Substitutions in a minibinder against the toxin CcdB

The target was the bacterial toxin CcdB: MSQFTLYKNKDKSSAKTYPYFVNVQSDLLDNLNTRLVIPLTPIDLLDKKAPSHLCPTIHIDEGDFVMLTQQMTSVPVKILTDPVNELSTFRNEIIAAIDFLVTGI

The starting design was a 94-residue minibinder: GLVERFEAELPRGLTLEKLQEVFAVMSEVLDDNDGKGGVYLSVFLEYDEERNVLNLVAELRVADPNDPDGLERFEEIARQTAEKMAEVERKLRQ

Folding the sequences together gives this model.
Amino acid sequence: MSQFTLYKNKDKSSAKTYPYFVNVQSDLLDNLNTRLVIPLTPIDLLDKKAPSHLCPTIHIDEGDFVMLTQQMTSVPVKILTDPVNELSTFRNEIIAAIDFLVTGI
Amino acid sequence: GLVERFEAELPRGLTLEKLQEVFAVMSEVLDDNDGKGGVYLSVFLEYDEERNVLNLVAELRVADPNDPDGLERFEEIARQTAEKMAEVERKLRQ
């Protein structure tokens, strides 16, 4: 489960709003039993929020999503059981969003 | 239900690496909190718009506050969480 792997959310209570999580944890910390993740929400669920540097739009085969960087959370590895994509091509955008969260707010 | 919250204010200028180290401190308590006894720990970021600050939050809940085994486990995890949050605060002050 490498950095920038996209996982399907298996929790039925939240999966409609947050169908996917992206792992942003460094591979250097791959021995931990938790992973730092950012949820993705379908762009169609956002009423008037334009994409931003904080919340970039992710266009992939699974659909069009907004990454909700400010909702970063830590989850047990055991819930990350369904890897569906790799977001390495968005690495620079993801890192920039995290940097903006911690430096520009 | 019974809820306890722990917060640590994050300073500006953190790198992703430092942020991950902060979450790694919490990983020990998260790993021990597997939902046993109906006790659940969540660790996440929360932006406080009124104060314009970003917080690391640990939130501990027990599903049935009338279960004495669950309450005992809640108190133990709360102690461990407080210790780890204090460690986070020390790392953030460096």

The site on CcdB included a strand around Met72, Thr73 and Ser74, the stretch from Val24 to Leu36, and the C-terminal helix and tail. The binder laid its second strand alongside the target's strand and its first helix across the neighboring surface. All structures and binding outcomes here were computed, not measured. Each step made one substitution in the best design so far, called the reference.

We began with L45V, in the binder's second strand, and it ranked lower. Leu45 had paired its backbone with the target's Met72 and rested its side chain against that residue. With valine, the complex could not be modelled reliably, so any explanation is tentative, but branching close to the backbone may have fitted poorly here.

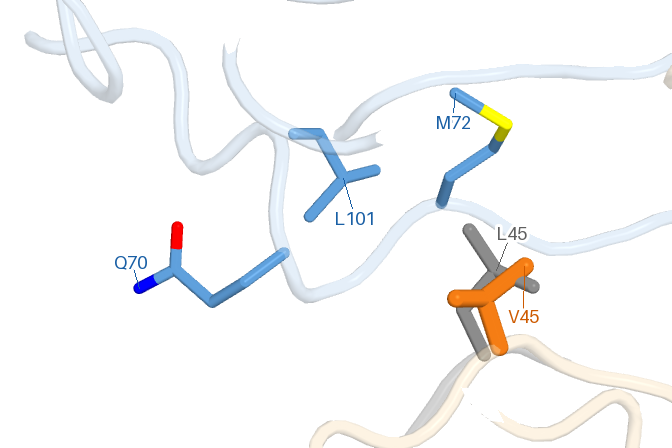
L45V near the target's Gln70, Met72 and Leu101, with the old side chain in gray, the new one in orange and target residues in blue. Here and below, any dashes link polar atoms that lie close in one sampled model; the text goes by what most predictions agree on, which may be fewer bonds.

L45S, at the same position, left the ranking about unchanged. Serine kept the strand pairing and traded leucine's packing for hydrogen bonds to the backbone of the target's Gln70 and Met72. Elsewhere in the binder, Phe23 picked up contact with that methionine, while Val43 lost a hydrogen bond to the target's Thr73. Gains and losses apparently balanced, and leucine stayed.

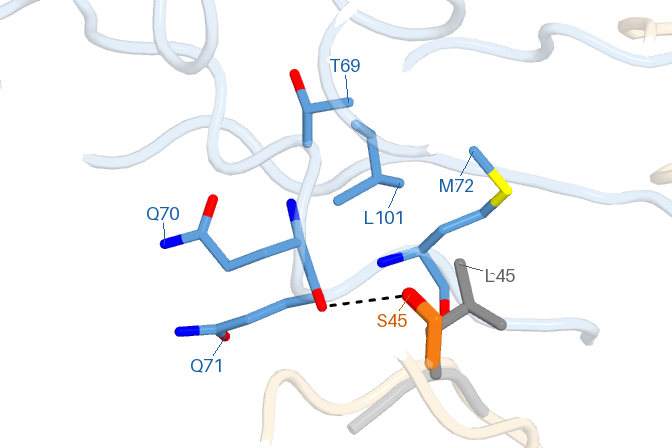
L45S beside the target's Gln70, Gln71 and Met72.

F23L, in the binder's first helix, was predicted to bind far more weakly. Phe23 had lain against the target's Leu36 and Ser74, and without it no dependable arrangement emerged. Leucine is also hydrophobic, which suggests that the ring's size and flat shape mattered.

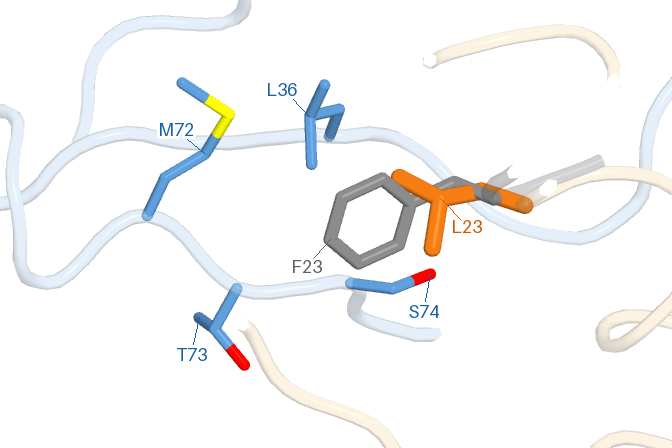
F23L with the target's Leu36, Met72, Thr73 and Ser74.

Back in the second strand, V43I ranked about level with the reference. Both residues bonded through their backbone to the target's Thr73 and Ser74, which requires no particular side chain. New contacts from the binder's helix to the target's strand brought no clear benefit, and valine was retained.

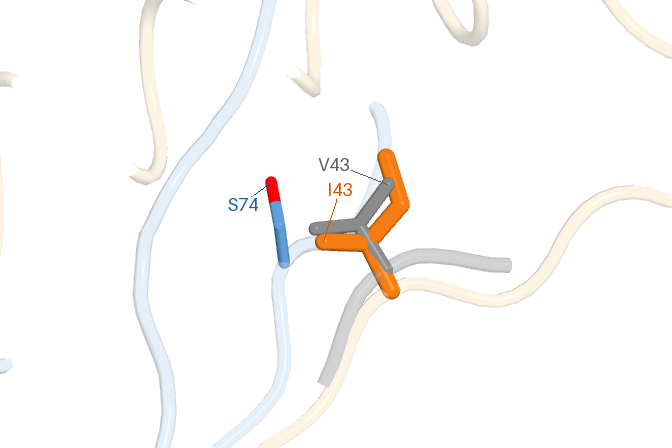
V43I next to the target's Ser74.

The calculation strongly disfavored A24L, in the first helix. Ala24 had only grazed the target's Leu32, and the variant had no trustworthy placement. What looked like room to fill may have been too tight for leucine.

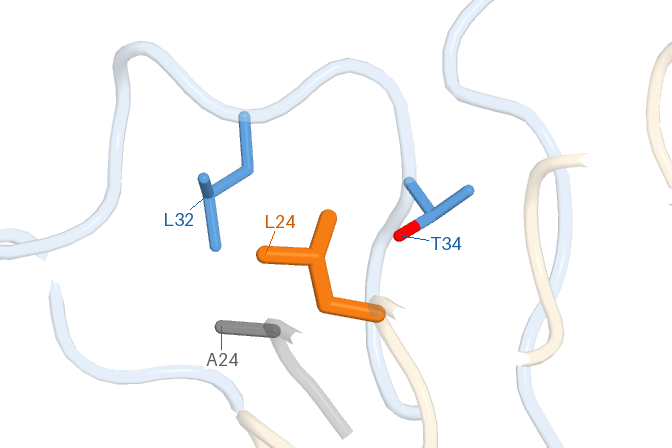
A24L facing the target's Leu32 and Thr34.

L19D, in the same helix, was a much poorer predicted binder. Leu19 had nestled against the target's Met72, whereas the aspartate variant could not be positioned with confidence. Removing a hydrophobic contact and placing a charge on that nonpolar surface was probably costly.

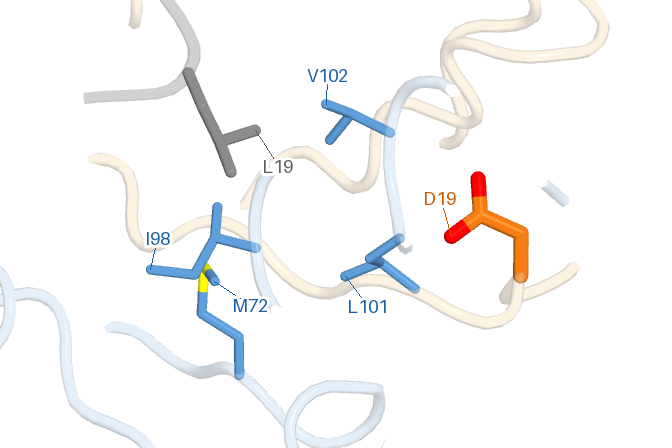
L19D, laid onto the earlier design's pose, near the target's Met72, Ile98, Leu101 and Val102.

L19F ranked lower. It too left the binding geometry uncertain, although phenylalanine preserved the nonpolar character. Together, the two substitutions suggested that the space beside the target's Met72 suited leucine's shape as well as its hydrophobicity.

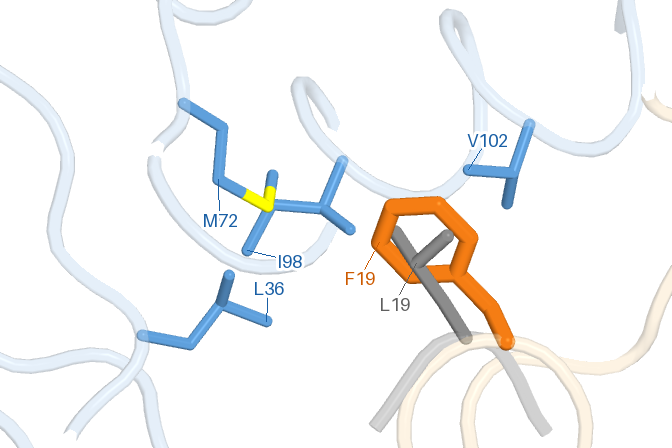
L19F among the target's Leu36, Met72, Ile98 and Val102.

Returning to helix position 23, F23H was inferior by the score. No reliable model showed what replaced phenylalanine's contacts with the target's Leu36 and Ser74. Histidine is flat but smaller and more polar, so this result and the leucine one both pointed toward a large, nonpolar ring.

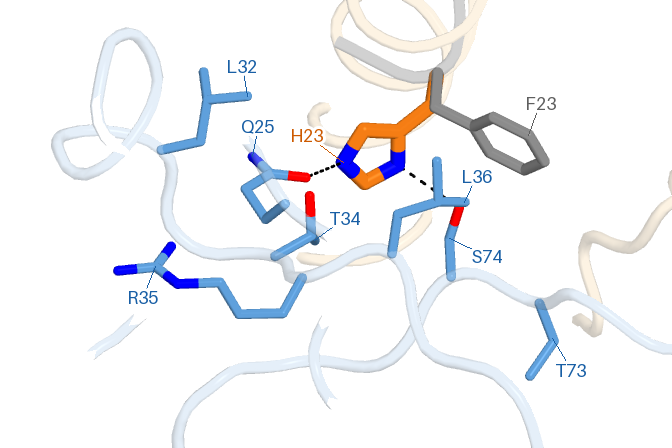
F23H near the target's Leu32, Thr34, Leu36 and Ser74.

A turn further along the helix, S27D was predicted to bind more tightly. Ser27 had simply touched the target's Thr34. Aspartate packed against Leu32 and Thr34 of the target and hydrogen-bonded to the backbone of Asn33 and Thr34, as well as to the threonine side chain. A carboxylate is well suited to accepting bonds from backbone amides and hydroxyls, which likely explains the gain. The binder's Asp34 also reached the target's Lys78, while its Gln20 lost a bond to the target's Val24. This design became the reference.

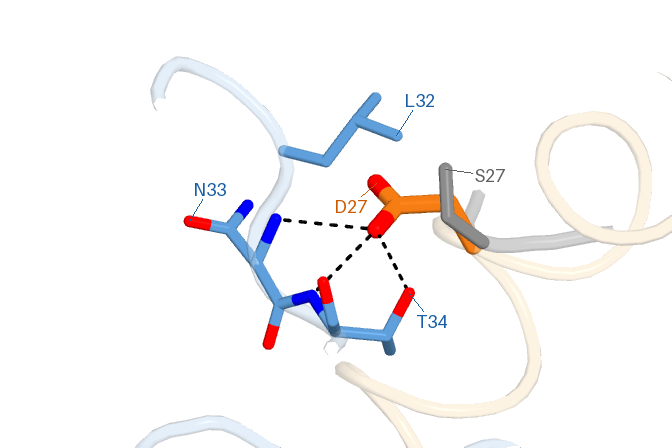
S27D with the target's Leu32, Asn33 and Thr34.

L16F, near the start of that helix, ranked far higher. Leu16 had contacted the target's Ile98, and phenylalanine extended that contact to Val24 and Met72. The larger ring seemed to fill a hydrophobic hollow that leucine had only partly occupied. Nearby, the binder's Gly13 switched its backbone bond from the target's Val102 to Thr103. The new reference carried both S27D and L16F.

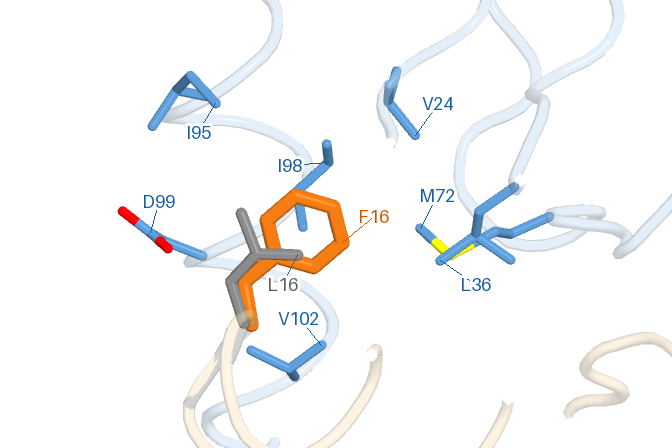
L16F among the target's Val24, Met72, Ile95 and Ile98.

L45H, in the second strand, was far inferior by the score. The binder adopted a different pose, in which histidine made no lasting contact, and leucine's pairing and packing with the target's Met72 were gone. Since serine had been tolerated and valine had not, shape seemed a likelier problem than polarity alone.

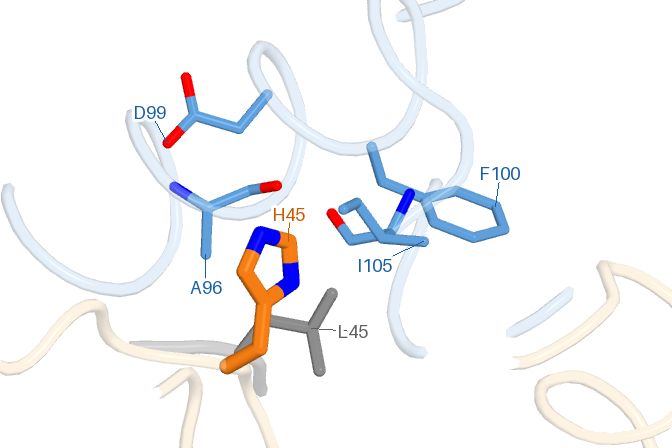
L45H, with the old binder laid onto the new pose, and the target's Ala96, Asp99, Phe100 and Ile105.

R12Q, in the loop before the first helix, made little difference to predicted binding. In the reference, Arg12 hydrogen-bonded to the backbone of the target's Gly104, while glutamine found no consistent partner. A salt bridge from the binder's Asp34 to the target's Lys78 also disappeared. Neither interaction appeared essential, and the reference stood.

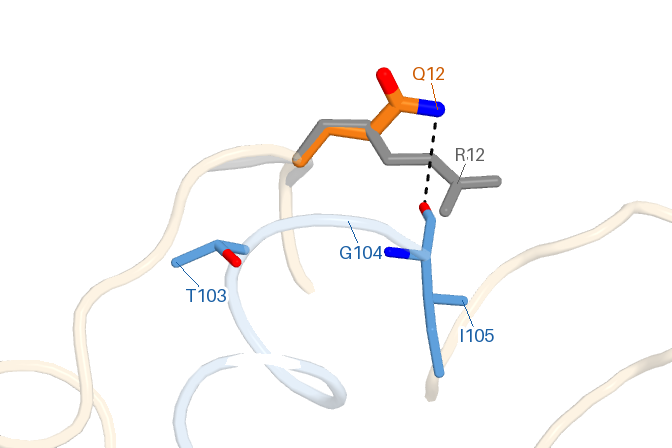
R12Q beside the target's Thr103, Gly104 and Ile105.

In the same loop, L14Q was neither favored nor disfavored. Glutamine preserved both the backbone bond and the packing with the target's Val102, though the binder's Phe16 lost touch with the target's Met72. The position apparently accepted a polar side chain, but leucine remained.

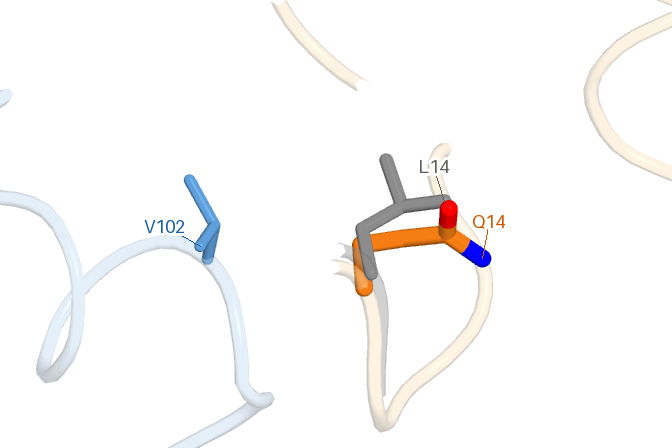
L14Q against the target's Val102.

With A24I, in the first helix, the design ranked much lower. Alanine by now sat against the target's Leu32, and isoleucine met Leu29 instead. The binder's Val43 regained its bond to the target's Thr73, but Asp27, Leu30 and Asp31 lost, respectively, packing on the target's Thr34, packing on Ser74 and a salt bridge to Lys78. The added bulk probably disturbed the seating of the helix.

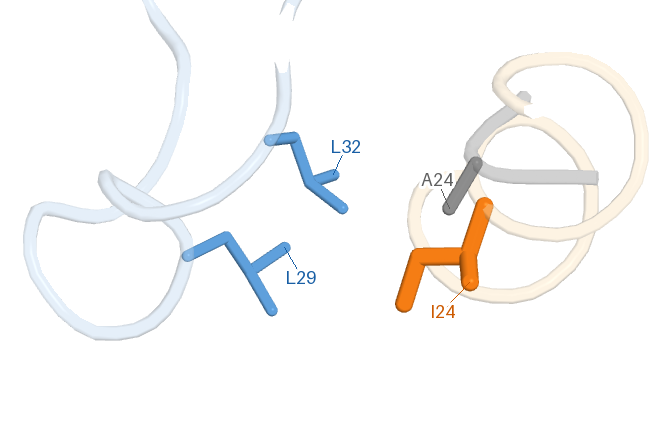
A24I near the target's Leu29 and Leu32.

A24S ranked about the same as the reference. Serine touched the target's Leu32 just as alanine had. Set beside leucine and isoleucine, it suggested that smallness counted for more than hydrophobicity here. Alanine was kept.

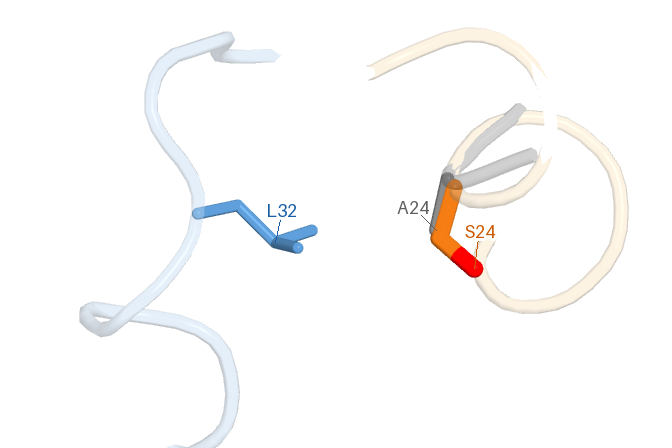
A24S beside the target's Leu32.

Predicted binding was essentially unchanged by F44L, in the second strand. Leucine leaned on the target's Thr73 as phenylalanine had, so this contact did not seem to need a ring. The substitution was not carried forward.

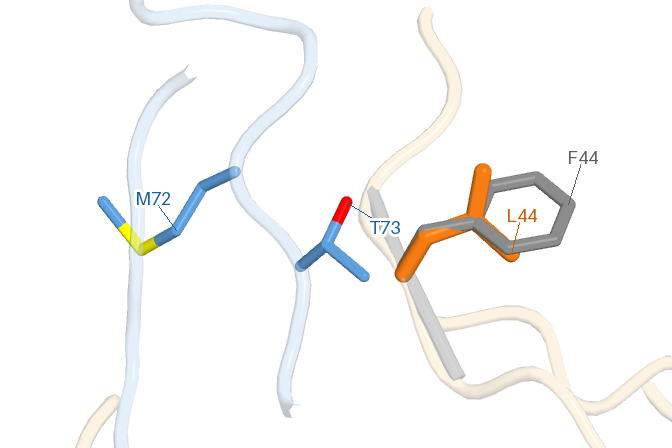
F44L with the target's Met72 and Thr73.

D34F, in the loop after the first helix, was a better predicted binder. Asp34 had packed against the target's Lys78 and formed a salt bridge with it. Phenylalanine settled instead on the target's Pro76 and Ile79. Covering that nonpolar patch was plausibly worth more than the charge pair, since water competes for salt bridges at an interface's edge. The substitution was adopted.

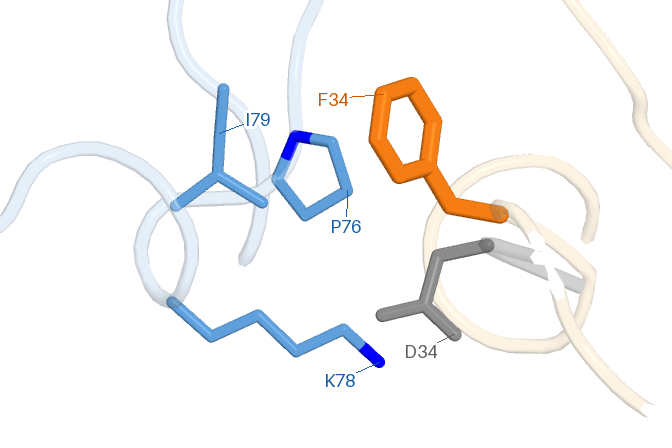
D34F near the target's Pro76, Lys78 and Ile79.

The best design overall combined S27D, L16F and D34F, ranked far higher than the start, and had a confidently predicted interface.

Its sequence was: GLVERFEAELPRGLTFEKLQEVFAVMDEVLDDNFGKGGVYLSVFLEYDEERNVLNLVAELRVADPNDPDGLERFEEIARQTAEKMAEVERKLRQ

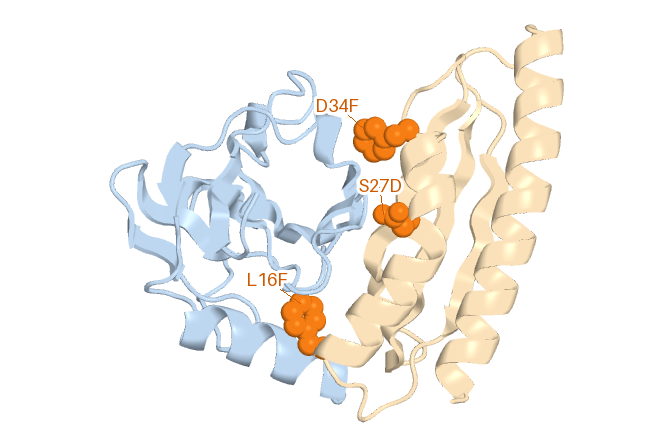
The final complex, with the target in pale blue, the binder in pale orange and the side chains that differ from the start as orange spheres.

Against CcdB, the predictions favored an interface carried by the binder's first helix and supported by strand pairing. They preferred phenylalanine at binder position 16, against the target's Val24, Met72, Ile95 and Ile98, leucine at 19 against Met72, and phenylalanine at 23 against Leu36 and Ser74. Position 27 did well with aspartate bonding to the target's Asn33 and Thr34, and position 34 with an aromatic ring on Pro76 and Ile79. Binder residues 43 and 45 paired their backbones with the target's Ser74 and Met72, with leucine or serine acceptable at 45. Position 24, facing the target's Leu32, called for something as small as alanine or serine.

Binder positions 12, 14, 43 and 44 tolerated the substitutions tried. The calculations argued against bulk at 24, aspartate or phenylalanine at 19, smaller replacements for the ring at 23, and valine or histidine at 45.